Mutations in a minibinder against coenzyme PQQ synthesis D

The target was coenzyme PQQ synthesis D from Terriglobus.

Target sequence: MKDSLVVYKRASEVVAATMGETSLLLHVNDWVYLELNESGSRIWALLEEGYGLPQLVSTLVEEFAVAPEDCAEETAEFLAILESKKFVVRL

Starting binder sequence: EEEEEVEEEDVEELKELQKRIIEAYEEMKRGDEEALEELKKLLIEIFQILRKNRPKRKTYEIYPDLGSKPYINVGIREFFHYDKDSGKFVYPPV

A model of the two together, with the target as the first chain:
């Protein structure tokens, strides 16, 4: 229940720029620099307004033509990493 | 604990870029859209130098090497920064 209602959003302390198809991110307070590849950049873009995991998966499945189970696993792992580094927060 | 060696020519530039990033970030928080544009340029500049000074430590990848391509294939690469307190280039603590 609570996990299905969770919305992920970019942390306010993170600043971002785009270089080609990659995203360049910095958590200003912690001084963590992350570079995201094309797929990670797309997920990052979707988080600008806040997005729940089921909605993220649905969108990514359509855009990347991938199996929903695999997409959900990859997306959840990605979000967990970003959350652990304080790049995303739960609303 | 993790310390990185930075080419001597890049040390002062990295320190200066980090200072300018802090300044631009504070102005951006005040709603200055020119500061946001400056901040984006600074990020590009500092990442180019960080890539040039690539650490011995490996980058992160979301998926392990499974022998087949994962569907999303999300990659994350983390870089070091200058830590004023220690005077060294380090990765942040976990």

Every structure and binding effect described here was computed, and nothing was measured.

The first mutant was R77V. Arg77, in the binder's first strand, formed a backbone hydrogen bond and a salt bridge with the target's Glu35. The mutant outperformed the starting design in silico and became the parent. Val77 gave up the salt bridge but kept the backbone bond, and elsewhere the binder's Gln18 gained a hydrogen bond to target Tyr33. Valine favors strands, so it may have steadied the backbone pairing.

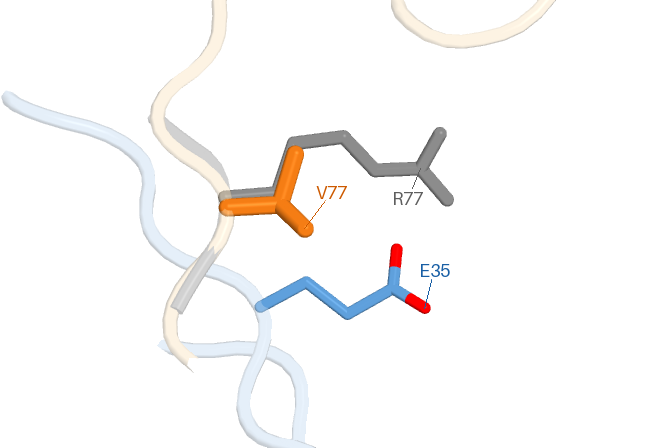
R77V beside target Glu35, with the old side chain in gray, the new one in orange and the target in blue. These views use one predicted model apiece and draw its polar contacts as dashes; the discussion ignores those that don't recur across predictions.

I21V/I22V shortened two side chains in the binder's first helix. Both isoleucines had rested on the target's Trp31, and Ile21 also reached its Leu26. The pair came out ahead in the prediction and was carried forward with R77V as the new parent. Both valines still touched Trp31, while position 21 lost Leu26. These contacts did not explain the gain, and neither mutation was tried alone.

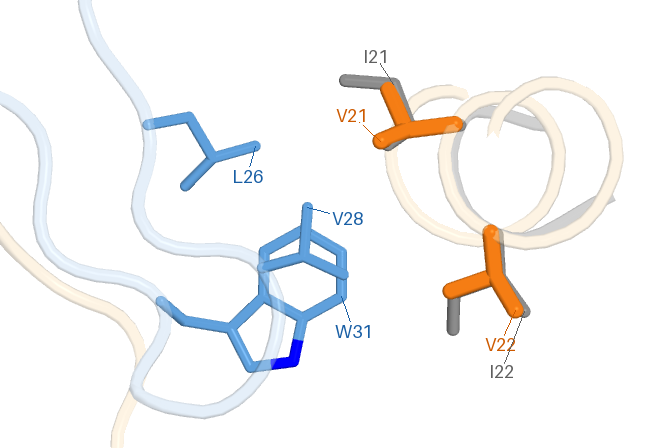
I21V/I22V with target Leu26, Val28 and Trp31.

G75N added a side chain in the loop just before the binder's first strand, where Gly75 hydrogen-bonded through its backbone to target Asn37. This mutant was predicted to bind far worse than the parent. Asn75 kept that bonding and also leaned against Asn37, but the binder's neighboring Val74 lost touch with target Ile43. Glycine allows backbone shapes that are costly for other residues, and the loop may have needed one.

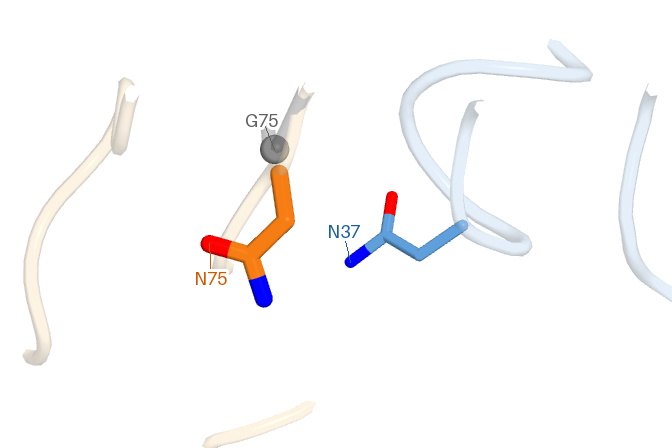
G75N beside target Asn37.

Back in the first helix, Q18F replaced the glutamine that lay against the target's Trp31 and hydrogen-bonded to its Tyr33. In silico, it underperformed the parent by a wide margin. Phe18 touched target Leu26 and Trp31 but could not make the hydrogen bond, and the binder's Val21 shifted from Trp31 to Leu26. The ring probably cost a useful polar interaction while crowding its neighbor.

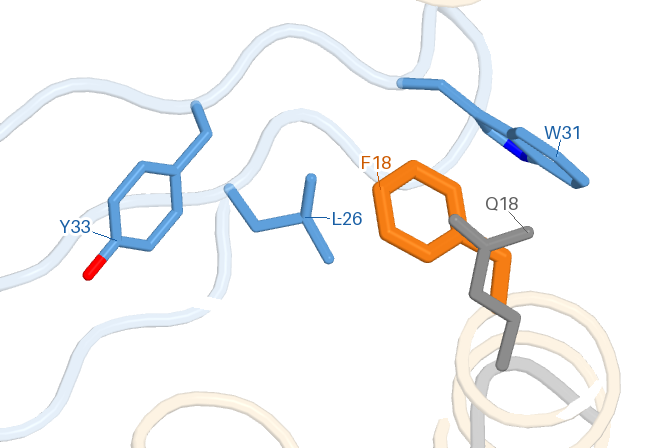
Q18F among target Leu26, Trp31 and Tyr33.

Q18F/H81E combined that mutation with one in the binder's second strand, where His81 touched target Val32. The prediction put it far behind the parent. Glu81 stayed on Val32 and gained a salt bridge to target Lys85, while Phe18 again lacked the bond to Tyr33. The new bridge did not rescue the design, and Q18F could have accounted for the loss by itself.

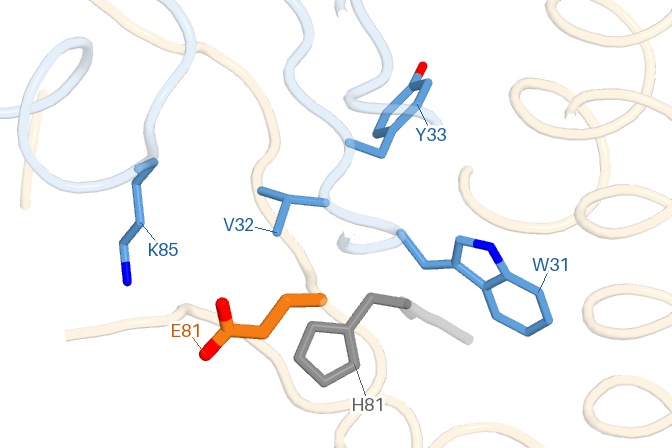
H81E with target Trp31, Val32, Tyr33 and Lys85.

In the binder's second helix, L50F enlarged a leucine that sat against target Tyr33. Predicted binding was much worse than the parent's. Phe50 reached no new partner, and the binder's Phe47, one turn away, lost contact with target Leu25. A second ring may have been too bulky for this stretch of the interface.

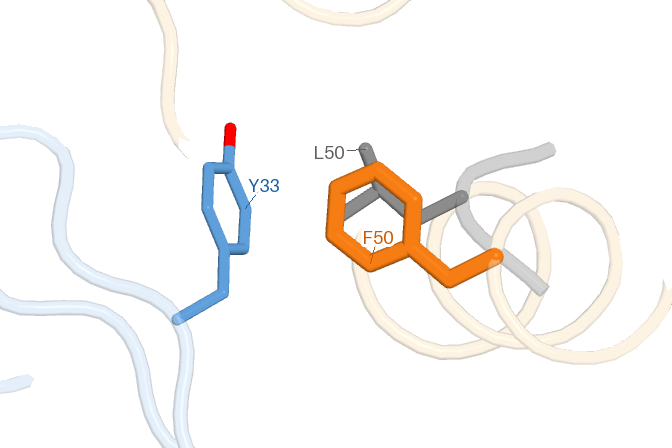
L50F beside target Tyr33.

F47A removed the ring of that neighboring phenylalanine, which spanned the target's Leu24, Leu25, Tyr33 and Leu34. The mutant heavily underperformed the parent in silico. Of those partners, Ala47 reached only Leu24. A methyl group most likely left too much of this hydrophobic patch on the target's strands uncovered.

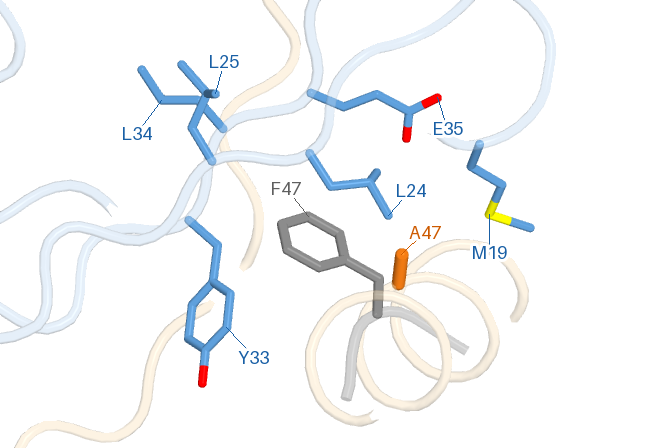
F47A with target Met19, Leu24, Leu25, Tyr33, Leu34 and Glu35.

I44V/G75N trimmed a second-helix isoleucine that contacted target Met19 and again replaced the glycine bonded to target Asn37. Together they came out far behind the parent in the prediction. Val44 only grazed the target's Met19 and Leu24, and Asn75 kept its backbone bonding while the binder's Val74 again left target Ile43. Since G75N alone had done similar damage, the effect of I44V remained unclear.

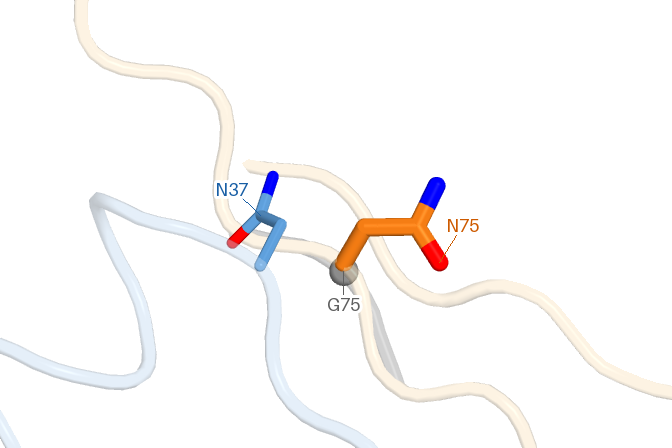
G75N, from I44V/G75N, beside target Asn37.

I76L changed only the branching of a side chain in the binder's first strand. Ile76 nestled among the target's Leu34, Leu36, Phe78 and Ile81. The mutant was predicted to bind worse than the parent. Leu76 held on to Leu34 and Phe78 but lost Leu36 and Ile81, which suggested that this pocket between strand and helix was sensitive to shape as well as hydrophobicity.

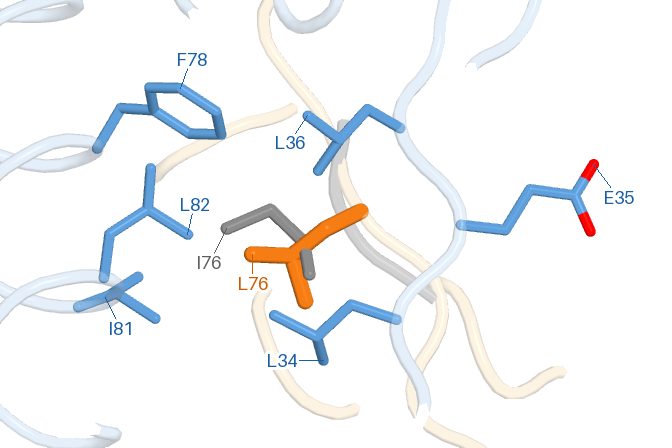
I76L with target Leu34, Glu35, Leu36, Phe78, Ile81 and Leu82.

Q18E put an acid of nearly the same shape in place of the glutamine that met target Trp31 and Tyr33. It fell far behind the parent in the prediction. Glu18 kept both the Trp31 contact and the hydrogen bond to Tyr33, but in the binder's second strand His81 lost target Val32, and Tyr82 lost its packing and backbone bond with Trp31. Burying a charge beside aromatic rings may have been costly. Taken with Q18F, this pointed to a need for a polar but neutral side chain.

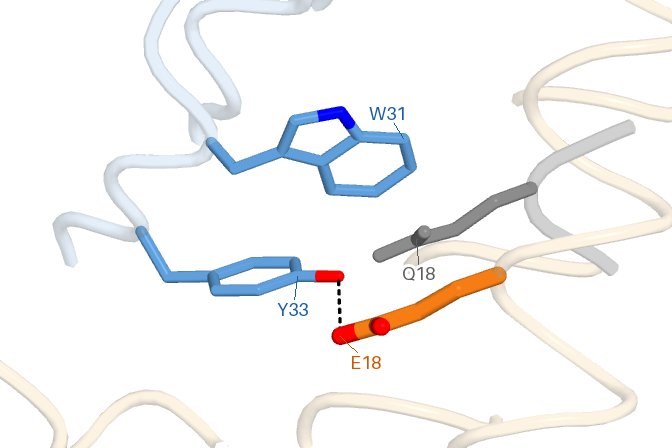
Q18E with target Trp31 and Tyr33.

Q18F/P70N replaced the same glutamine along with a binder loop proline that only brushed target Ala65 and Val66. Relative to the parent, it was predicted to bind far worse. Asn70 stayed as peripheral as the proline, while Phe18 once more traded the bond to target Tyr33 for contact with target Leu26. Given its result alone, Q18F was the likelier cause.

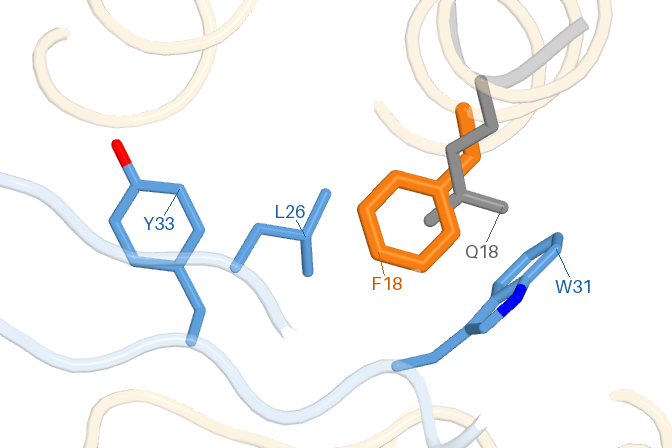
Q18F, from Q18F/P70N, with target Leu26, Trp31 and Tyr33.

F79N lay just past the binder's first strand, where Phe79 made a backbone hydrogen bond to the target's Tyr33 and rested against its Glu35. This mutant underperformed the parent in silico. Asn79 kept the backbone bond, touched Tyr33 and hydrogen-bonded to Glu35, while the binder's Leu43 lost target Leu24. A new hydrogen bond has to compete with water, and it may not have repaid the loss of the ring.

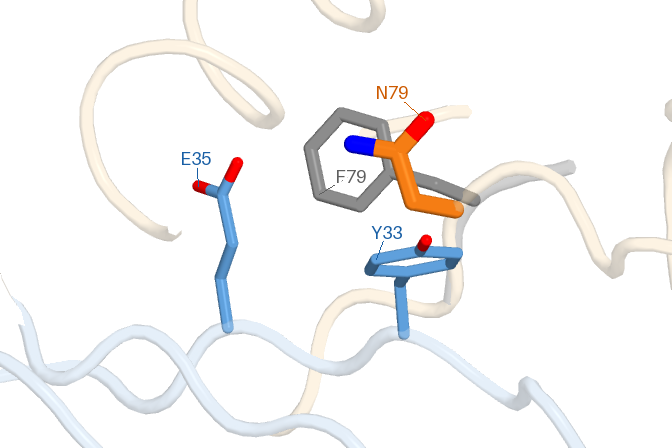
F79N with target Tyr33 and Glu35.

G75S placed a small side chain on the loop glycine whose backbone bonded to target Asn37. The prediction left it far behind the parent. Ser75 preserved that bonding, but the binder's Val74 lost target Ile43, and its Tyr82 lost the backbone bond to target Trp31. With serine faring like asparagine, the likely trouble was having any side chain here.

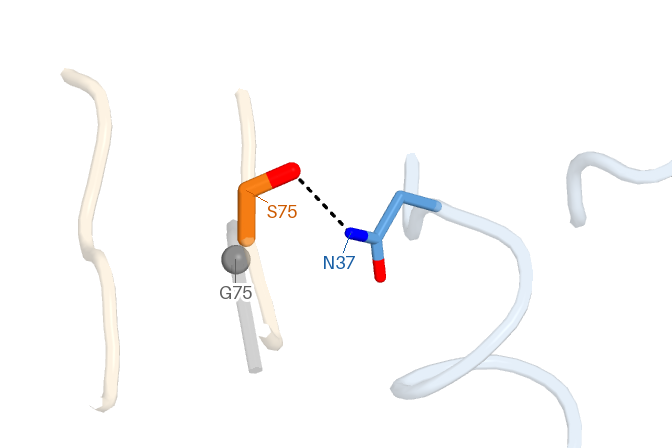
G75S beside target Asn37.

P70N/G75N changed two residues of that binder loop, the proline at the fringe of target Ala65 and Val66 and the glycine at target Asn37. It was predicted to bind worse than the parent. Asn70 made no lasting contact, and Asn75 sat against Asn37 as before, with the binder's Val74 again off target Ile43. The loss was smaller than with G75N alone, so P70N may have eased strain in the loop, though the contacts did not show how.

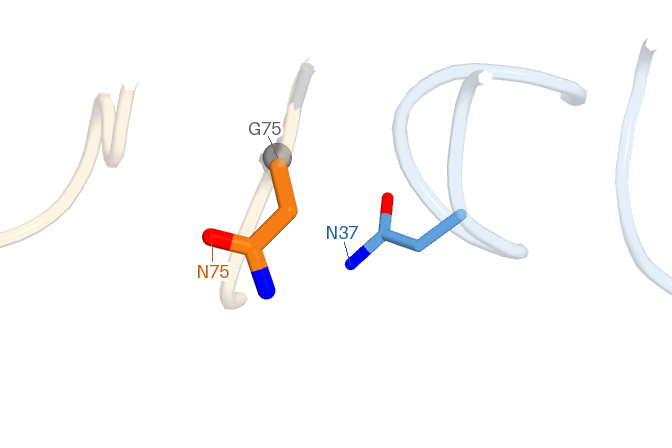
G75N, from P70N/G75N, beside target Asn37.

P64L altered a binder loop proline that had no consistent contact with the target. In silico, the mutant greatly underperformed the parent. Leu64 found no steady partner either, although the binder's Val74 lost target Ile43. Direct contacts could not explain the result, but the rigid proline may have helped position the loop from a distance.

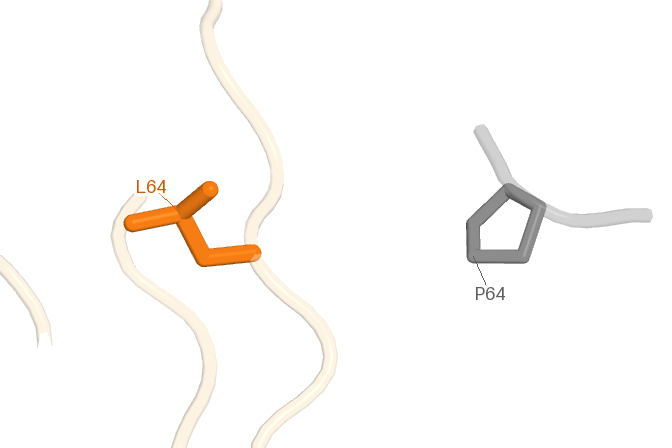
P64L, with the old binder laid onto the new pose and no target residue near enough to draw.

R51E reversed a charge in the binder's second helix, where Arg51 formed a salt bridge with target Glu35. The computed outcome was far worse binding than the parent's. Glu51 put a negative charge close to Glu35, probably turning attraction into repulsion. With the binder's Arg77 already gone, that glutamate was left without a positive partner across the interface.

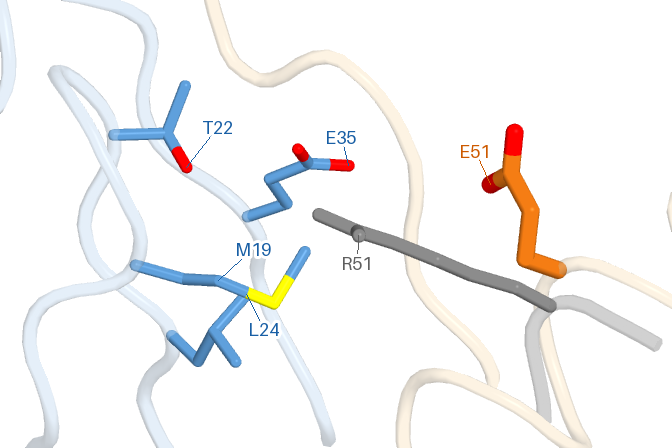
R51E with target Met19, Thr22, Leu24 and Glu35.

H81K swapped the second-strand histidine that touched target Val32 for a lysine. It came out behind the parent in the prediction. Lys81 still touched Val32 and nothing was lost elsewhere, so the contacts offered no clear reason. One possibility was that a flexible, positive side chain sat poorly in the neighborhood of the target's Lys85.

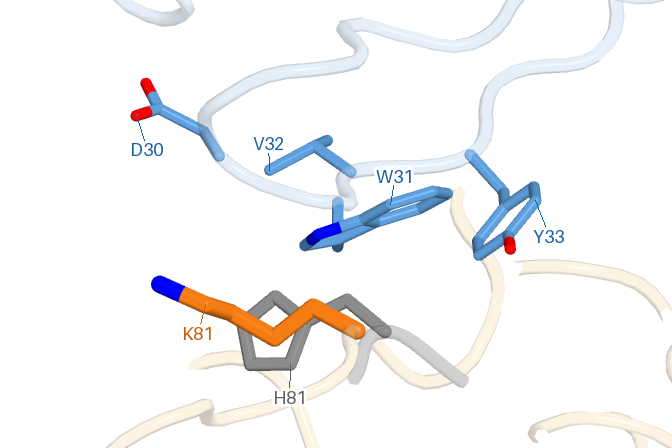
H81K with target Asp30, Trp31, Val32 and Tyr33.

Q18F/K40E replaced the glutamine at target Trp31 and Tyr33 and reversed the charge of a second-helix lysine lying against target Ala17. This pair was predicted to bind much worse than the parent. Glu40 kept the Ala17 contact. As in every mutant carrying Phe18, that position lost its bond to Tyr33 and the binder's Val21 left Trp31, so the loss could not be pinned on K40E.

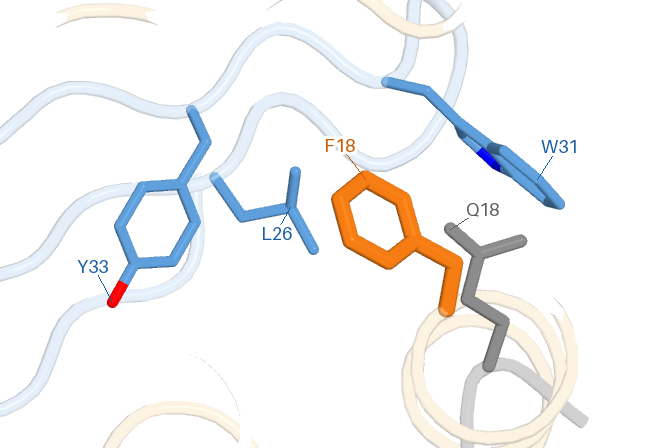
Q18F, from Q18F/K40E, with target Leu26, Trp31 and Tyr33.

The best design overall was therefore I21V/I22V/R77V. It outperformed the starting design in silico, and its interface was predicted with confidence.

Final binder sequence: EEEEEVEEEDVEELKELQKRVVEAYEEMKRGDEEALEELKKLLIEIFQILRKNRPKRKTYEIYPDLGSKPYINVGIVEFFHYDKDSGKFVYPPV

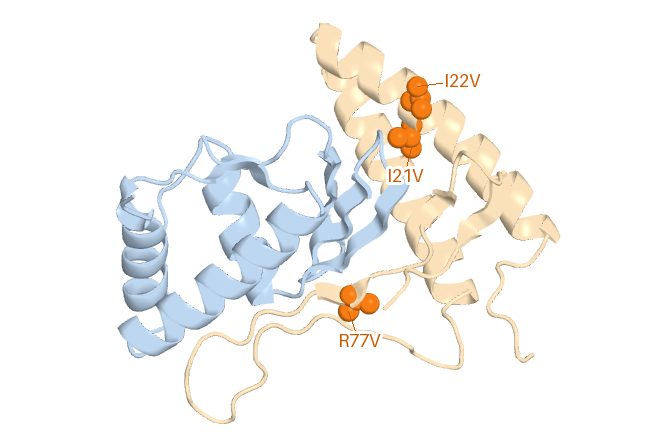
The whole final complex, with the target in pale blue, the binder in pale orange and the side chains of I21V/I22V/R77V as orange spheres.

Against this target, the predictions favored well-fitted hydrophobic side chains. The binder's second helix covered the target's strands with Leu43 and the large ring of Phe47, and leucine suited position 50 better than phenylalanine. Isoleucine at binder position 76 fitted the pocket formed by target Leu34, Leu36, Phe78 and Ile81. Around the target's Trp31 and Tyr33, the preferred binder residues were a neutral, hydrogen-bonding Gln18 and the pair Val21 and Val22.

The predictions also favored a binder backbone paired with target Asn37, Glu35 and Tyr33 through Gly75, Val77 and Phe79, along with a positive Arg51 facing Glu35, histidine at position 81 and proline at position 64. They argued against a side chain at binder position 75, a ring or an acid at 18, a tiny residue at 47 and a negative charge at 51. An added contact, hydrogen bond or salt bridge was not in itself a sign of better predicted binding.